Side-chain changes in a nanobody against a Gfo/Idh/MocA oxidoreductase

The target is a Gfo/Idh/MocA family oxidoreductase from Actinomycetes, possibly a single domain of it: MHLRVAMIGYAFMGAAHSQGWRNASRFFDLPAVPEMTLLCGRTESAARDAAAKLGWDGWMTDWREAVVRDDVDVVDICTPGDRPRLDL

The starting binder is a 124-residue nanobody: ELQLVESGGGLVQAGGSLTVSCAASGRTSSIYFQGWSRQAPGKERELVAGINRDGRLDYADSVKGRFTISRDNAKNTLYLQMNSLKPEDTAMYYCAALLALEETPNYVIFRLYWGQGTQVTVSG

Predicted complex (target, then binder):
Amino acid sequence: MHLRVAMIGYAFMGAAHSQGWRNASRFFDLPAVPEMTLLCGRTESAARDAAAKLGWDGWMTDWREAVVRDDVDVVDICTPGDRPRLDL
Amino acid sequence: ELQLVESGGGLVQAGGSLTVSCAASGRTSSIYFQGWSRQAPGKERELVAGINRDGRLDYADSVKGRFTISRDNAKNTLYLQMNSLKPEDTAMYYCAALLALEETPNYVIFRLYWGQGTQVTVSG
């Protein structure tokens, strides 16, 4: 069983979280294997480059599109500072 | 475990109104965000309306002024009141929830849950 992960934000905590997902359930106890499916950032070129460098299968620029995908099971929000949230 | 069950879909004429409901059961106290998405045939799902734990609302531009999202916390039920319906609103409507698995000052991990959907068809 696979848990397909979308990471929202990457600049501050993204490298640490990418390594955590890659090395399995370091941050929490999951019954399934995490897959690094999608990285979401604010600009296309930066998000694309970060996805490649950090090892994510794809990238996207609109978190609203990311959270409605039927191929995402887990959302990891790593936006910087006092706003670790989606316009929530 | 969280379960989401939609109801209230149906056939309605253009200009009419309809309310769809989403009953949540299970680990409802951990819900951070609830919303409605829709998917028309051959199209991608789109987020239509959402409400977060703090009560902040978000609507897609295509439905602003016509749709109203609301929540009954005592019943753990999310509603979408749809007025002035258009044929373009025809879609399967899905209830969604983000359940917080881990919250820290620096990040939040969510599990995404979907209901099975309820069909809304607008004729005319």
């Amino acid at each position: 069983m696979h848990l397909r992960v979308a990471m929202i934000g990457y600049a501050f905590m993204g490298a640490a979280h990418s390594q955590g997902w890659r090395n399995a359930s370091r941050f929490f106890d999951l019954p399934a294997v995490p897959e690094m499916t999608l990285l979401c950032g604010r600009t296309e070129s930066a998000a694309r480059d970060a996805a490649a460098k950090l090892g994510w299968d794809g990238w996207m620029t609109d978190w609203r599109e990311a959270v409605v995908r039927d191929d995402v099971d887990v959302v990891d929000i790593c936006t910087p500072g006092d706003r670790p949230r989606l316009d929530l | 475990e969280l379960q989401l069950v939609e109801s209230g879909g149906g056939l309605v004429q253009a200009g009419g109104s309809l309310t769809v409901s989403c009953a949540a059961s299970g680990r409802t106290s951990s819900i951070y965000f609830q919303g409605w998405s829709r998917q028309a045939p051959g199209k991608e799902r789109e987020l239509v309306a959402g409400i977060n734990r703090d009560g902040r609302l978000d609507y897609a531009d295509s439905v602003k002024g016509r749709f109203t999202i609301s929540r009954d916390n005592a019943k753990n039920t999310l509603y979408l009141q749809m007025n002035s319906l258009k044929p373009e609103d025809t879609a399967m409507y899905y209830c969604a929830a983000l359940l917080a698995l881990e919250e820290t000052p620096n990040y939040v991990i969510f599990r995404l849950y979907w209901g099975q959907g309820t069909q809304v068809t607008v004729s005319g």

Residues are numbered sequentially along each chain, without an antibody numbering scheme. All structures here are predicted, and the binding outcomes are computed from them rather than measured.

The site centres on a target strand, V74 to I77, with a helix carrying W63 to V68 and the loops at either end of the strand. The nanobody's CDR3 runs alongside, its V108, F110 and L112 making backbone hydrogen bonds to target I77, V75 and D73. Framework residues cover the helix, while CDR1 and CDR2 reach the target's terminal L88. Each trial mutates the best design so far, the incumbent, and is compared with it.

Trial 1 combines N52T and D58E in CDR2, and predicted binding is unchanged. N52 only grazes target L88, and threonine finds no steady partner. The longer glutamate keeps the salt bridge that D58 makes with target R64, so either acid seems to serve. As with any tie, the incumbent stays.

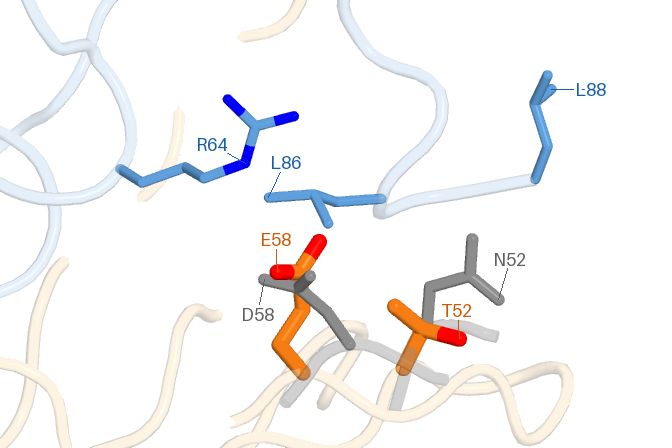
N52T and D58E near target R64, L86 and L88, with old side chains in gray, new ones in orange and target residues in blue. Dashes in these pictures mark polar contacts in a single prediction; the text follows the consensus of the predictions, so the two can differ.

Trial 2 makes P105M in CDR3, which ranks about the same. Proline brushes target G81 and P84, and methionine skims the loop from G81 to P84 without settling against it. Binder L47 and F110 pick up contacts with target R64 and V75, to no evident benefit.

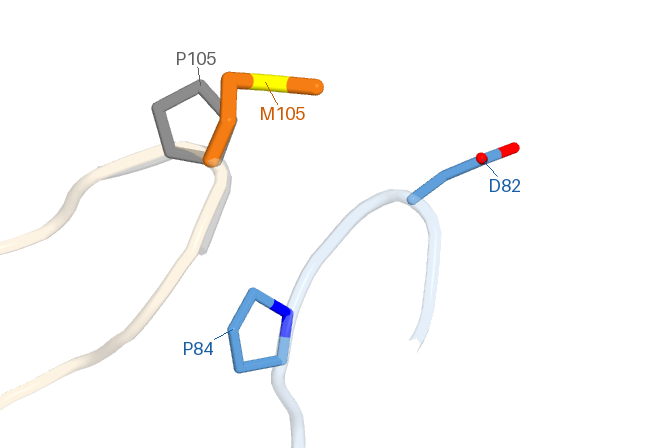
P105M beside target D82 and P84.

With E102D in CDR3, trial 3 leaves predicted binding unchanged. The shorter acid keeps its charge and gives up a faint contact with target F27. Elsewhere, binder R56 gains a salt bridge to target D87, while binder Y107 loses touch with target C78.

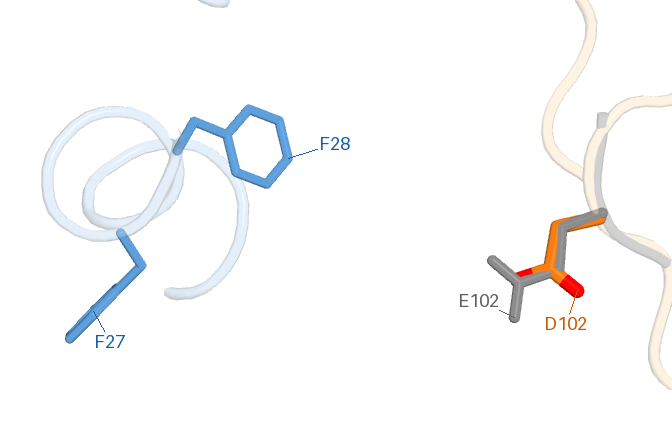
E102D with target F27 and F28.

Trial 4 tries N52G, and the variant ranks level with the incumbent. Removing the side chain ends its glancing contact with target L88, and binder R56 comes to rest against target D87. The asparagine appears to contribute little.

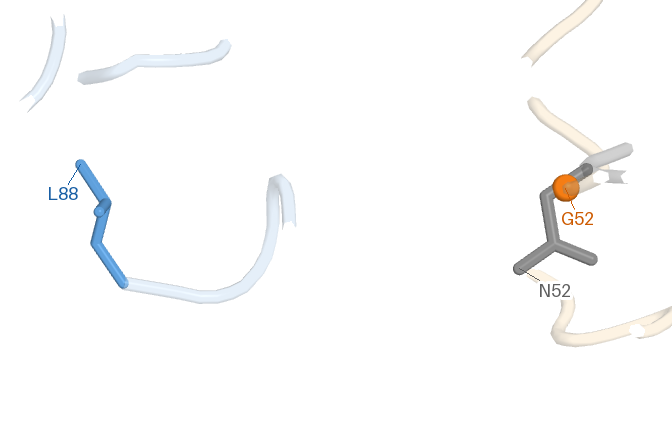
N52G near target L88.

Trial 5 pairs R56Q in CDR2 with L112Y in CDR3, giving a far poorer predicted binder. In the incumbent, R56 lies against target L88 and hydrogen-bonds to its backbone, though it also sits near the like charge of target R85. Binder L112 nestles against target V72. The variant cannot be placed reliably, and this trial alone cannot divide the blame between the mutations.

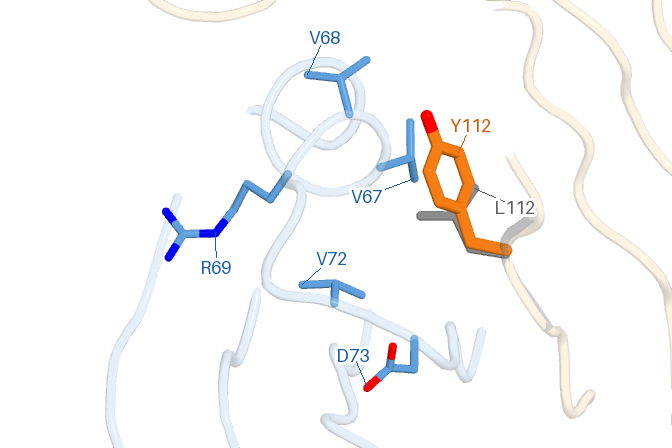
L112Y laid onto the incumbent's pose, among target V67, V68, R69, V72 and D73.

Trial 6 makes L112Y alone, and predicted binding is sharply reduced. This mutation is therefore enough to cause a large loss without R56Q. No trustworthy pose emerges, but a plausible reading is that the rigid ring cannot fit where leucine meets target V72, which would also disturb the backbone bond to target D73.

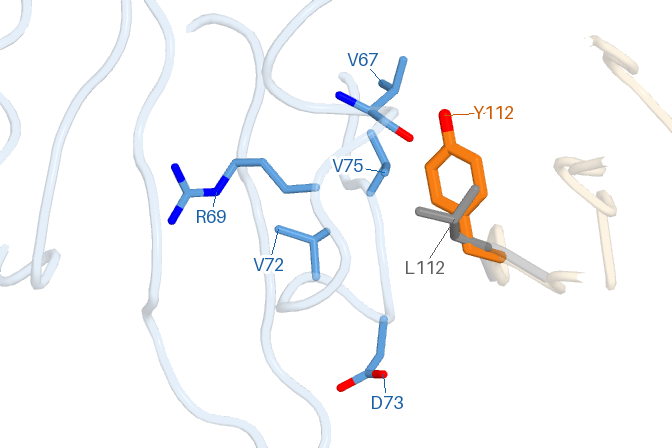
L112Y overlaid on the incumbent's pose, with target V67, R69, V72, D73 and V75.

In trial 7, the CDR3 mutation I109T ranks lower. Isoleucine rests on target W21 and D76. Threonine keeps the branched shape but is smaller and polar, so it probably covers the tryptophan less well. Its own contacts are unknown because the modelled pose is uncertain.

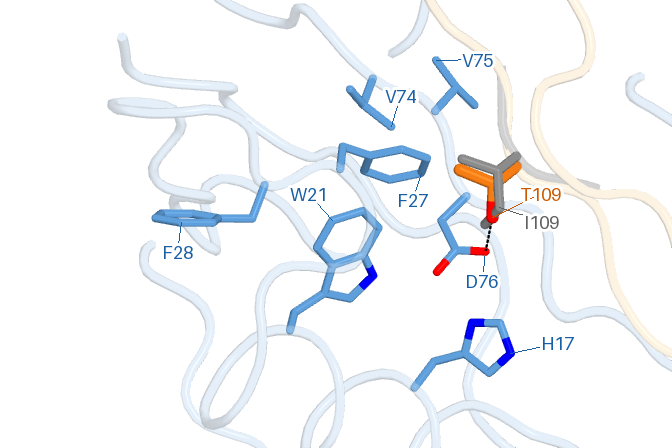
I109T amid target residues including H17, W21, V74 and D76.

Trial 8 introduces N52H, and the modelled interface holds steady. Histidine leans on target L86, where asparagine only skirted L88. Binder R56 gains a salt bridge to target D87, and binder I109 reaches target F27. Added contacts do not necessarily make a better design.

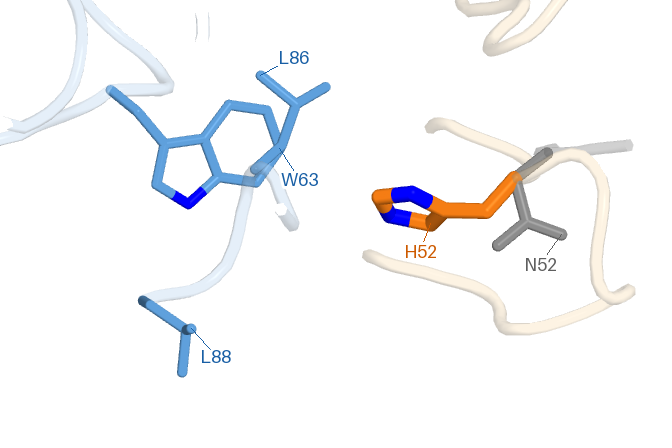
N52H with target W63, L86 and L88.

The variant in trial 9, E102L, is predicted to bind more weakly. Glutamate hardly meets target F27, and the leucine variant has no dependable pose, so the contacts do not explain the loss. Since aspartate is tolerated, this part of CDR3 may prefer a charged or polar side chain.

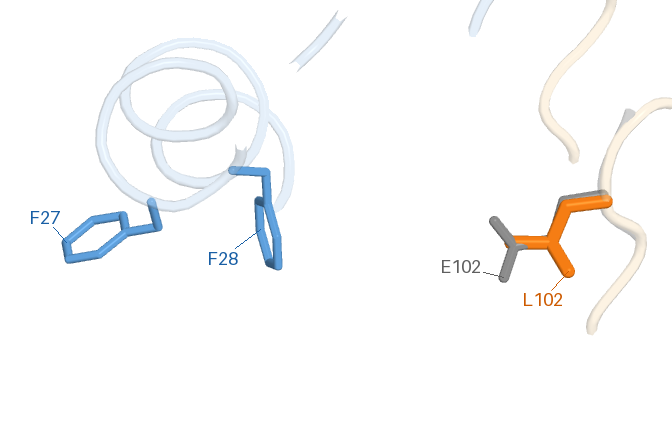
E102L near target F27 and F28.

Trial 10 changes neighbouring CDR3 residues with N106G and Y107F, and the modelled interface deteriorates. N106 lightly touches target M13, I77 to T79 and P84, while Y107 sits against target M13, H17 and C78. Glycine may loosen the loop, or the tyrosine hydroxyl may be missed. With the mutations made together and the pose unresolved, the cause stays open.

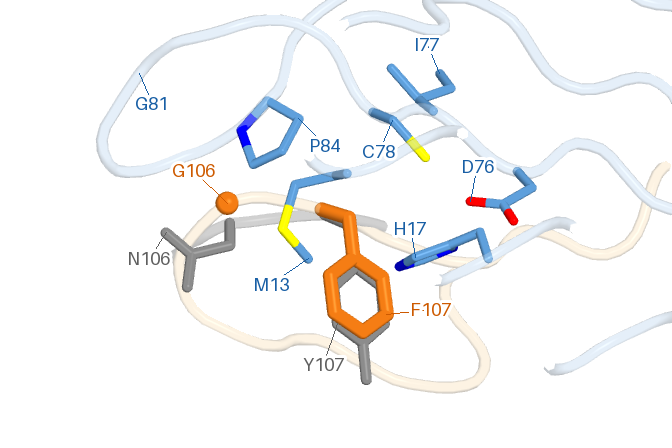
N106G and Y107F with target residues including M13, H17, I77, C78 and P84.

Trial 11 puts F110P into CDR3 and ranks far lower. F110 contacts target I77 and pairs its backbone with target V75. Proline has no amide hydrogen to donate and fits poorly in a strand, so it likely breaks that pairing, although the prediction is too uncertain to show it.

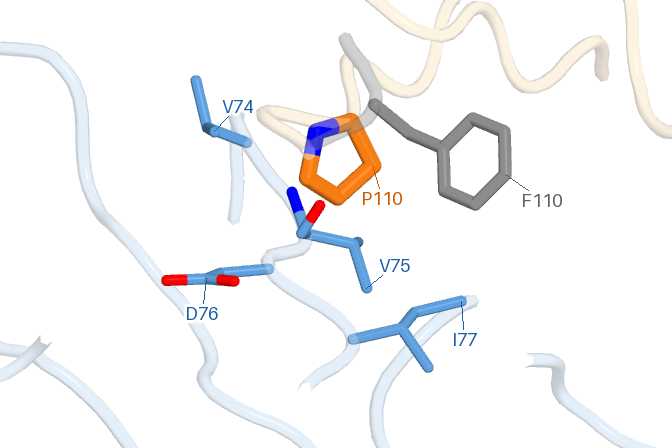
F110P laid onto the incumbent's pose, along target V74 to I77.

Trial 12 tests L112M, with predicted binding unchanged. Methionine keeps the backbone bond to target D73 and extends leucine's contact with V72 to target V67, D73 and V75. Binder L47 gains contact with target W63 and R64, while binder R56 nears the like-charged target R83. A flexible chain seems to fit at 112, but the wider contact brings no net gain.

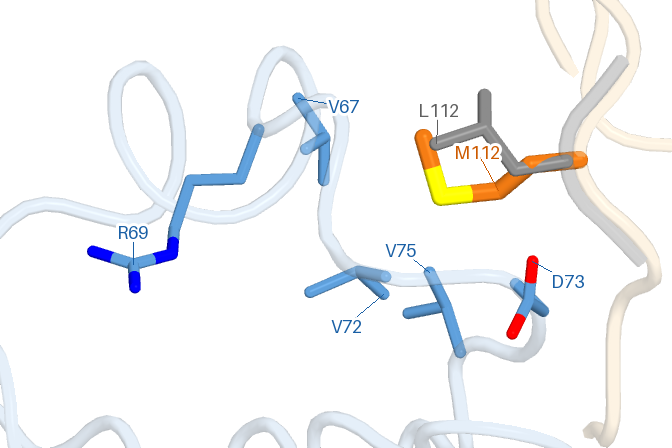
L112M among target V67, R69, V72, D73 and V75.

R56K, in trial 13, ranks alongside the incumbent. Lysine preserves both the contact with target L88 and the hydrogen bond to its backbone. It no longer sits close to the positive charge of target R85, which suggests that this repulsion costs little.

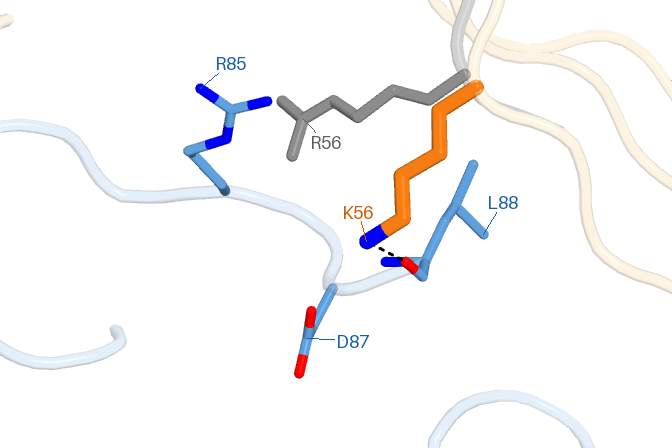
R56K beside target R85, D87 and L88.

Trial 14 makes L112F, a much poorer predicted binder. Leucine's contacts with target V72 and D73 give way to a model with no settled placement. Phenylalanine fares as badly as tyrosine, which points to the ring, rather than the hydroxyl, as the likely problem.

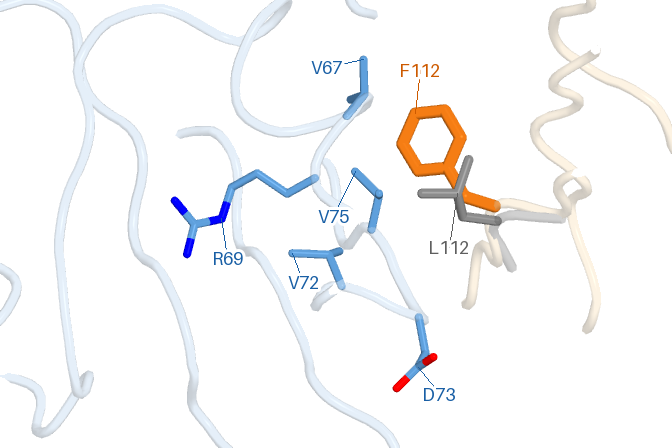
L112F superimposed on the incumbent's pose, with target V67, R69, V72, D73 and V75.

Trial 15 combines N52T with L112R, and predicted binding is improved. T52 loses the slight contact with target L88. R112 keeps the backbone bond to target D73 and trades leucine's nonpolar contact for hydrogen bonds to the backbone of target V67, R69 and V72. Carbonyls at the end of a helix often lack partners, and arginine offers donors on a flexible stem. In the framework, R45 gains a salt bridge to target D70, and L47 meets target W63 and R64. The contacts suggest that arginine is responsible, but neither mutation is tested alone. Both are carried into the new incumbent.

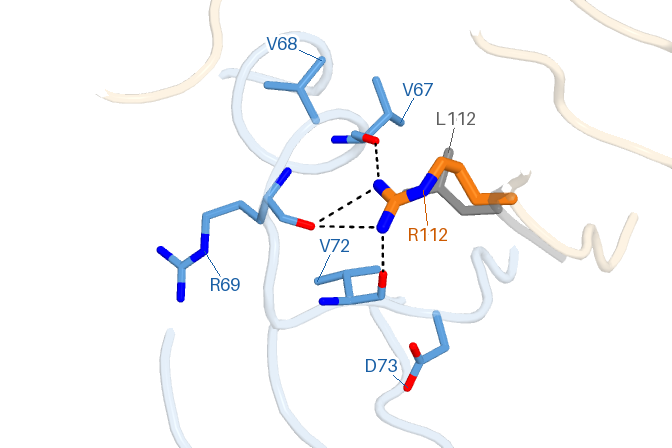
L112R with target V67, V68, R69, V72 and D73.

Trial 16 adds F110T, and the result is predicted to bind far more tightly. In the incumbent, phenylalanine lies across target V75 and I77. Threonine gives up that packing, keeps the backbone pairing with V75 and adds a side-chain hydrogen bond to the same residue's backbone. Threonine also favors strands, so it may reinforce the pairing that proline seems to break. Around it, binder Y32 reaches target I77, F33 meets target V67 and R56 forms a salt bridge with target D87, while Y107 loses target M13. The smaller side chain may let CDR1 settle closer. This variant becomes the incumbent.

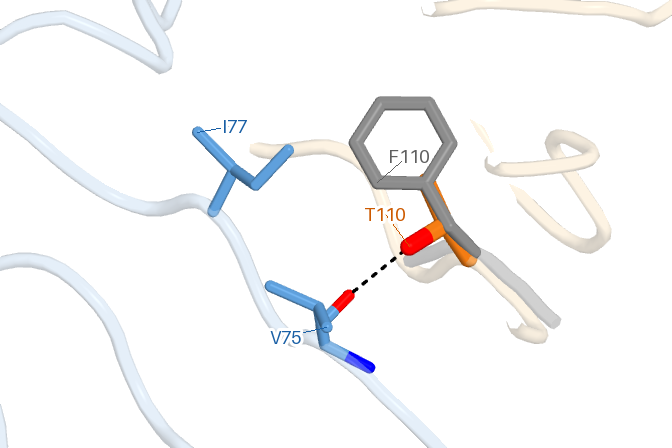
F110T beside target V75 and I77.

The best design overall carries N52T, L112R and F110T, ranks far above the start and has a confidently predicted interface: ELQLVESGGGLVQAGGSLTVSCAASGRTSSIYFQGWSRQAPGKERELVAGITRDGRLDYADSVKGRFTISRDNAKNTLYLQMNSLKPEDTAMYYCAALLALEETPNYVITRRYWGQGTQVTVSG

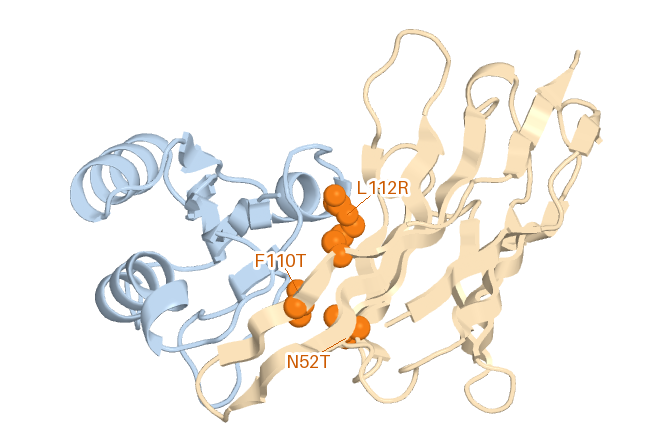
The whole final complex, with the target in pale blue, the binder in pale orange and the side chains from N52T, F110T and L112R as orange spheres.

The predictions favor a binder whose CDR3 pairs backbone to backbone with target I77, V75 and D73 through positions 108, 110 and 112, and whose side chains supply further hydrogen bonds to the target backbone. At 110 that means threonine rather than phenylalanine. At 112, leucine and methionine are tolerated, and the best designs have arginine reaching toward the end of the helix.

Around this core, the models favor hydrophobic I109 against target W21, and N106 and Y107 kept as a pair near target F12, H17 and C78. Binder Y32, F33 and L98 gather around target L86, framework R45, L47 and W114 cover the helix, and an acid at 58 meets target R64. Position 52 accepts varied side chains, and lysine can stand in for arginine at 56 in the starting design. The changes to avoid, by these predictions, are aromatic rings at 112 and proline at 110 above all, followed by threonine at 109, leucine in place of the acid at 102, and N106G combined with Y107F.